Interviewer: The target is a PemK/MazF family toxin from a type II toxin-antitoxin system of Eubacteriales: MEVKTFDIVLVDFGEVIFAGEQGGIRPAVIIQNNTGNTYSGTTIVMPFTTKIKHVHQSTHSFFCKDLEKGLSKDSILLGECVRQISKERILKKLGSIIKLQEKKKVKTVYDANFGDLEI

The starting binder is a 119-residue nanobody: QVQLQESGGGLVQAGGSLRLSCAASGYTVSRNGTAWYRQAPGKEREFVAAIDGSGSTYYADSVKGRFTISRDNAKNTVYLQMNSLKPEDTAVYYCAAIKDRRGLVRKYWGQGTQVTVSS

This is the structural model for those sequences.
Amino acid sequence: MEVKTFDIVLVDFGEVIFAGEQGGIRPAVIIQNNTGNTYSGTTIVMPFTTKIKHVHQSTHSFFCKDLEKGLSKDSILLGECVRQISKERILKKLGSIIKLQEKKKVKTVYDANFGDLEI
Amino acid sequence: QVQLQESGGGLVQAGGSLRLSCAASGYTVSRNGTAWYRQAPGKEREFVAAIDGSGSTYYADSVKGRFTISRDNAKNTVYLQMNSLKPEDTAVYYCAAIKDRRGLVRKYWGQGTQVTVSS
């Protein structure tokens, strides 16, 4: 399946047994550059959750329900749960993030993993 | 050990209906969700439908509006209601689960259930 940066895809992360890991089937946003997306069998994603908790955590960003993106419910993007995945885990392309301000939200929660470091 | 058992397949006339079941053990459907796949003779296995841990549902374009995925969490079972069946829906239908233990990834398939739609 061909994917692009800022696509929202349905991913099967599989059943995990360790607390705190994000598992199972859920939407995720593609954050890997398109050269990597074209030539690698893997990509890099950040998952969404429908558990609306810790909205103000710096690695979290709220996204409203938006059927054109493929978000069937209000969701939190989990920037701290970034993961490389095989493209074989991708079940379907759901949509894409188009608006610049939303793309900036995605980058902000990824960058927040560095904390207060000014680099 | 993960075990998946599909049932409910059979021979049906075009325009008819079938309901498939996938009973799971060693895998928690309510937490992780489940996906249905199908494989026609001489073709690659393809995504049909998924239900995620939040209860949101997703469909391949070819079945949207005709198929409905659902689950019974108490029975750890997922269902696929197939309406308005067409000859091109003829395939072996599988459910699948992924377990990921410290990067050791294993995908489990059931035995499959044959669906045959006659014209």

Where do they meet?

Designer: With each chain numbered sequentially, the binder's framework residue Phe47 rests on target Leu91 and Lys92. In binder loop CDR2, Asp52 lies against target Ile25, and Tyr58 against target Leu10 and Leu94. In CDR3, Ile98 touches target Asp12 and Arg89, Val105 leans on that arginine, and Asp100 forms a salt bridge with it. All structures and binding changes here are computed, not measured.

Interviewer: Summarise what Y58F, I98T and K107R together do to binding.

Designer: Predicted binding is greatly reduced. Binder position 58 loses its hydroxyl, 98 becomes smaller and polar, and 107 stays positive. The variant has no reliable pose, and this result alone cannot single out a culprit.

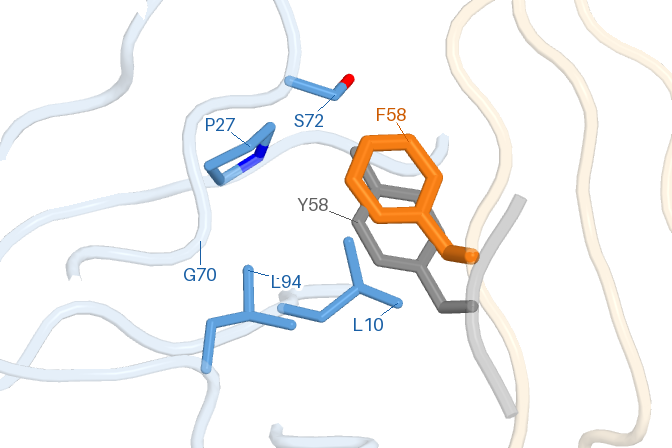
Y58F with target Leu10, Pro27 and Leu94, showing the old side chain in gray, the new in orange and target residues in blue. Dashes in these pictures mark polar contacts in a single prediction; the text counts only contacts that most of the models share.

Interviewer: Does Y58K with Y59F make a weaker binder?

Designer: Yes, far weaker in the prediction. Binder Tyr59 has no stable contact, whereas Tyr58 covers two target leucines. A charged lysine plausibly suits that greasy patch poorly, though no dependable pose shows it.

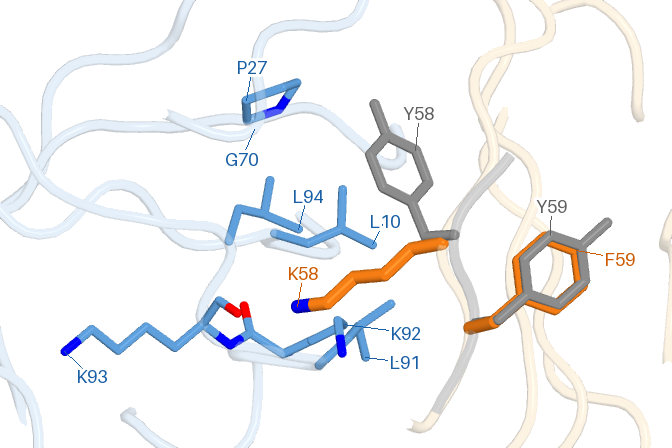
Y58K and Y59F laid onto the earlier pose, with target Leu10, Leu91 and Leu94.

Interviewer: Do Y27R and S56N improve binding?

Designer: No, predicted binding falls. Neither original residue holds the target steadily, and the variant's placement is uncertain, so contacts don't explain the loss.

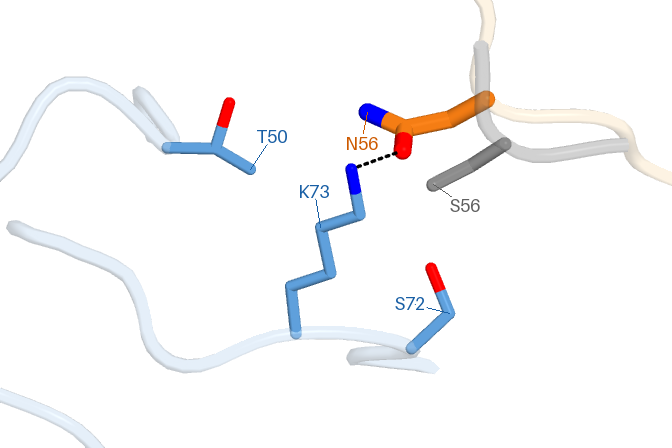
S56N with target Thr50, Ser72 and Lys73.

Interviewer: What is the consequence of D100A alone?

Designer: Sharply reduced binding is predicted. Alanine removes the carboxylate that pairs with target Arg89, and no convincing pose remains. That suggests the salt bridge is an anchor.

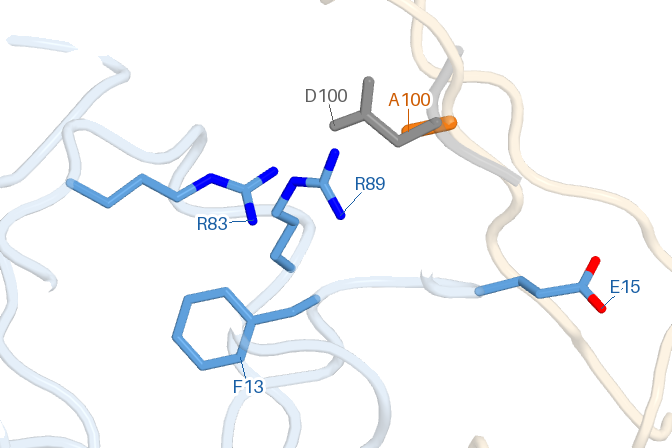
D100A with target Phe13, Arg83 and Arg89.

Interviewer: Does D52I weaken binding?

Designer: Yes, it is modelled as weaker. Isoleucine might seem a natural partner for target Ile25, yet the binder no longer settles into a clear position. Aspartate's polarity or shape may matter here.

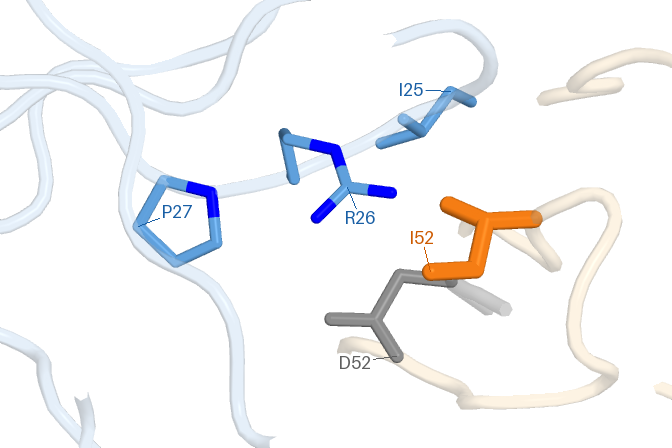
D52I with target Ile25, Arg26 and Pro27.

Interviewer: Is binding better with S54G and D100F?

Designer: No, it is computed to be much worse. Binder Ser54 has no regular partner, while phenylalanine at 100 cannot form the salt bridge to target Arg89. The pose is unreliable, but a missing charge would fit D100A too.

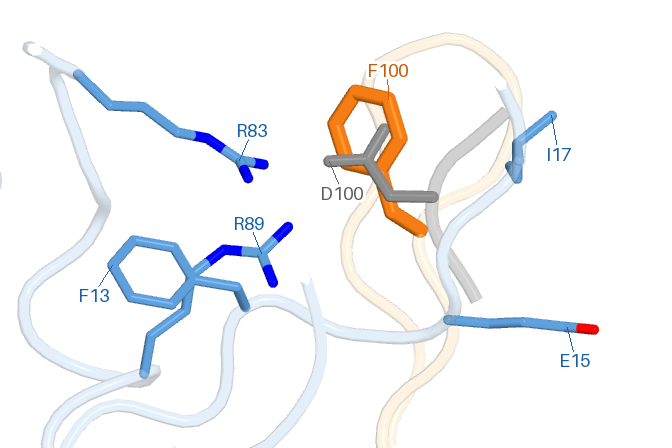
D100F with target Phe13, Ile17 and Arg89.

Interviewer: Sum up Y58I, I98K and R102V.

Designer: Predicted binding drops steeply. The binder loses its ring against target Leu10 and Leu94, and gains a positive charge where Ile98 touched target Arg89. Either could hurt, while binder Arg102 has no steady contact to lose. With no trustworthy pose, the cause stays open.

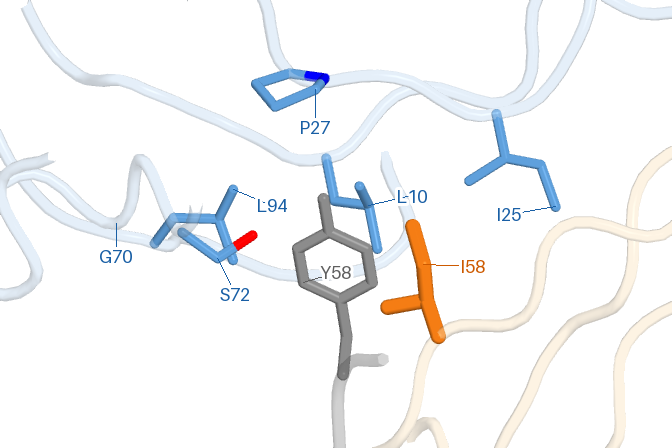
Y58I with target Leu10, Ile25 and Leu94.

Interviewer: Would K99R make a weaker binder?

Designer: Yes, a much weaker one is predicted. The charge is preserved and binder Lys99 has no lasting contact, yet the pose becomes uncertain. The contacts offer no explanation.

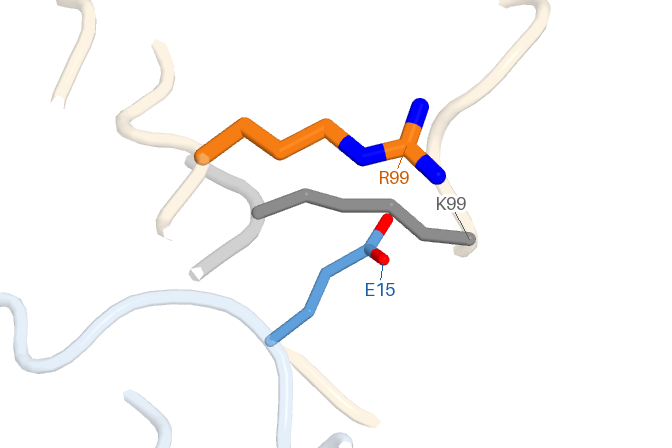
K99R with target Glu15.

Interviewer: Does G33K help?

Designer: No, modelled binding is far worse. Binder Gly33 just grazes target Ile25, and the variant finds no clear pose. A long, charged side chain may not fit there.

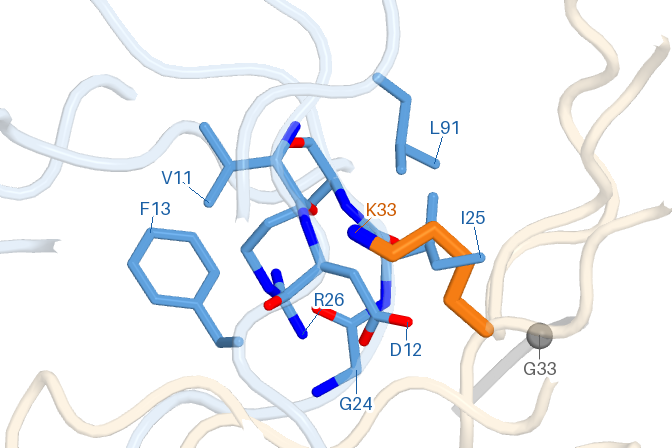
G33K laid onto the earlier pose, with target Asp12, Gly24 and Ile25.

Interviewer: What follows from A35V, A50D and S56L?

Designer: A large predicted loss. Of these binder residues only Ala50 reaches the target, brushing its Ile25 and Leu91. Burying a charge there could be costly, but the substitutions come together and the placement is unresolved.

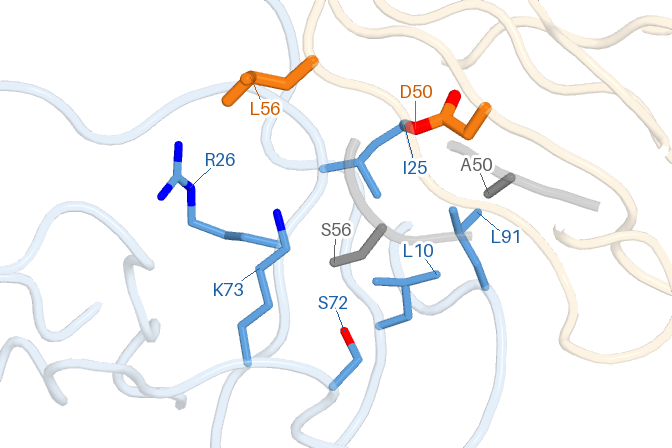
A50D and S56L with target Ile25, Ser72 and Leu91.

Interviewer: Do I98T and K107R weaken the current lead, still the starting design?

Designer: Not weaker; far stronger, in fact, by prediction. Where Ile98 only rested against target Asp12 and Arg89, Thr98 hydrogen-bonds to Asp12, touches target Gly14 and makes a backbone-to-backbone hydrogen bond with target Glu15. Binder Arg107 adds a salt bridge to Asp12, where lysine had no steady partner. Both side chains seem suited to that acid, and both carry forward in the current lead. The first variant differs only by Y58F, so that substitution is damaging in this background.

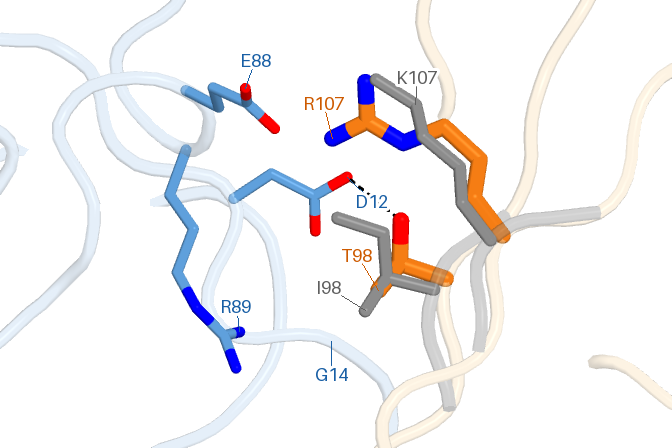
I98T and K107R with target Asp12, Gly14, Glu88 and Arg89.

Interviewer: Does adding G33A, Y58F and R101T improve binding?

Designer: Yes, predicted binding goes up, and all three join the current lead. Binder Ala33 sits against target Ile25, which glycine only grazed. Phe58 keeps target Leu10 and trades Leu94 for Ile25, while Thr101 gives up arginine's contact with target Ile17.

The pose also shifts. Binder Arg31 meets target Glu15 as binder Tyr27 and Asn32 release it, binder Tyr37 hydrogen-bonds to the backbone of target Leu91, and binder Asp52 reaches target Gly24. Snugger packing around Ile25 may explain the gain, but no substitution earns the credit alone. Y58F, harmful earlier, is at least tolerated in this company.

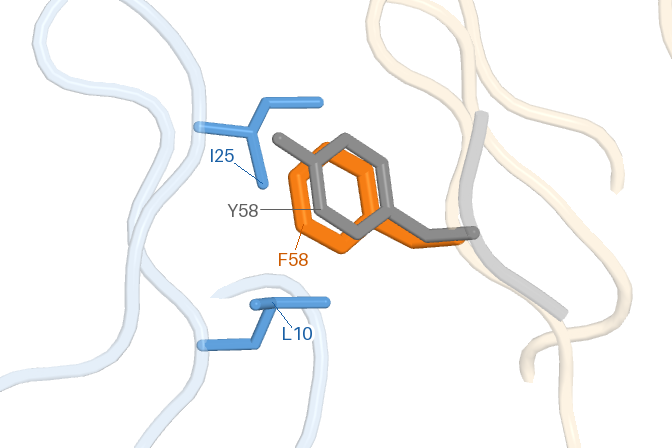
Y58F with target Leu10 and Ile25, the old binder laid onto the new pose.

Interviewer: Summarise the effect of T34I.

Designer: Enhanced binding is predicted, so it enters the current lead. Neither residue has a steady target contact. Isoleucine might support CDR1 from within the fold, but that is conjecture.

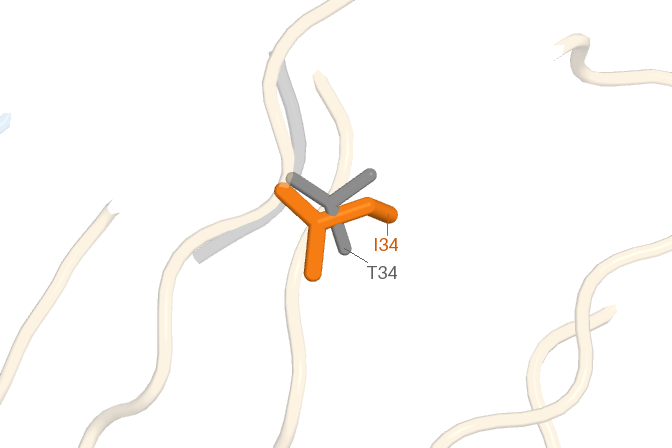
T34I, with no target residue close enough to draw.

Interviewer: Is the binder weaker with R31N, A50G and F58Y?

Designer: Yes, far weaker as modelled. Binder Asn31 still touches target Glu15 but lacks arginine's salt bridge. Gly50 loses a faint contact with target Leu91. Tyr58 keeps the ring's packing and even adds a hydrogen bond to the backbone of target Ile25. The lost charge pair may outweigh that bond, though nothing isolates it.

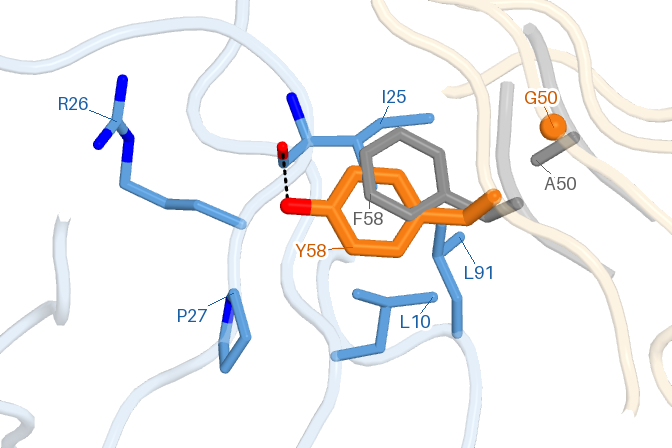
F58Y and A50G with target Leu10, Ile25 and Leu91.

Interviewer: Does V105L bind better?

Designer: No, it is expected to bind much worse. Valine fits against target Ser86 and Arg89, whereas leucine keeps only Arg89, and binder Asp100 loses its salt bridge to that arginine. The larger side chain probably disturbs the neighbouring charge pair.

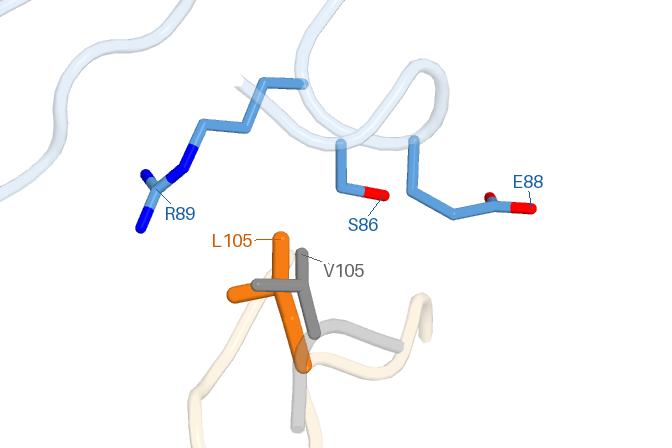
V105L with target Ser86, Glu88 and Arg89.

Interviewer: What does Y27L do to binding?

Designer: It greatly reduces predicted binding. Neither side chain holds the target, yet the pose shifts. The ring may help shape CDR1, but direct contacts don't account for the result.

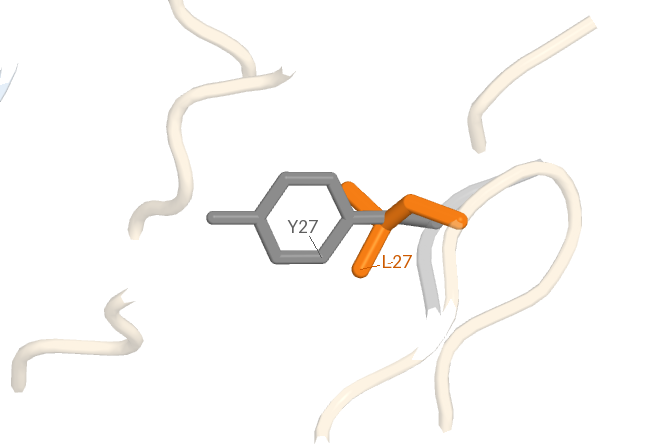
Y27L, the old binder laid onto the new pose, with no target residue near enough to draw.

Interviewer: Do D52L and R107Y make a weaker binder?

Designer: Yes, much weaker by prediction. Binder Leu52 keeps touching target Ile25 but loses aspartate's hydrogen bond to its backbone and the contact with target Gly24. In the current lead, binder Arg107 now lies against target Glu88 and hydrogen-bonds to the backbones of Glu88 and Ile90. Tyr107, in a different pose, instead makes hydrogen bonds with target Asp12, Gly14 and Glu15 and touches Gly24. Those new contacts apparently cannot replace the old arrangement.

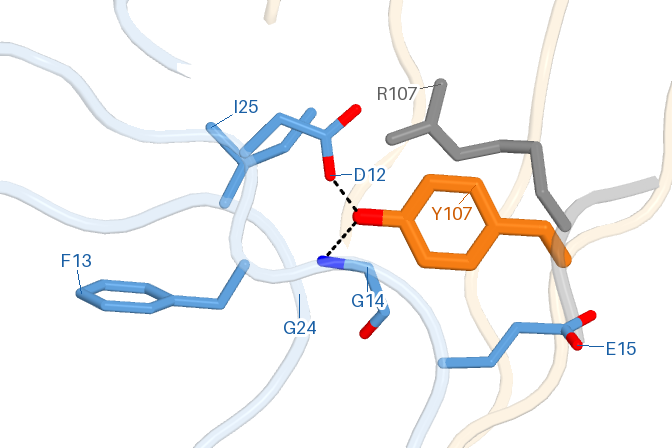
R107Y with target Asp12, Gly14, Glu15 and Gly24, the old binder laid onto the new pose.

Interviewer: Which design comes out best overall?

Designer: The one carrying G33A, T34I, Y58F, I98T, R101T and K107R, with a confidently modelled interface and far better predicted binding than the start: QVQLQESGGGLVQAGGSLRLSCAASGYTVSRNAIAWYRQAPGKEREFVAAIDGSGSTFYADSVKGRFTISRDNAKNTVYLQMNSLKPEDTAVYYCAATKDTRGLVRRYWGQGTQVTVSS

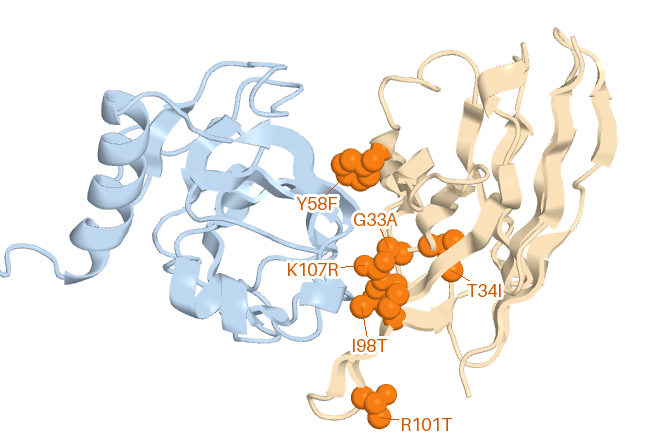
The whole final complex, target in pale blue and binder in pale orange, with side chains that differ from the start as orange spheres.

Interviewer: What does this target want from a binder?

Designer: The predictions favor a hydrophobic patch covered closely, with polar anchors around it. Binder rings Phe47 and Phe58 between them cover target Leu10, Ile25, Leu91 and Lys92, and a small Ala33 fits against Ile25. Two salt bridges call for an acid at binder position 100, facing target Arg89, and arginine at 31, facing target Glu15. Binder Tyr37, Asp52 and Arg107 supply hydrogen bonds to the target's backbone. Compact Thr98 and Val105 rest on target Arg89, so the contacts that positions 98 and 107 first made with target Asp12 do not persist.

The predictions disfavor removing the acid at binder position 100, enlarging 105 to leucine, putting lysine at 33 or making 52 hydrophobic. Less certainly, since other substitutions came along, they disfavor a nonaromatic 58 or a charged 50. They also favor keeping binder Tyr27, Ile34 and Lys99, even though none steadily touches the target.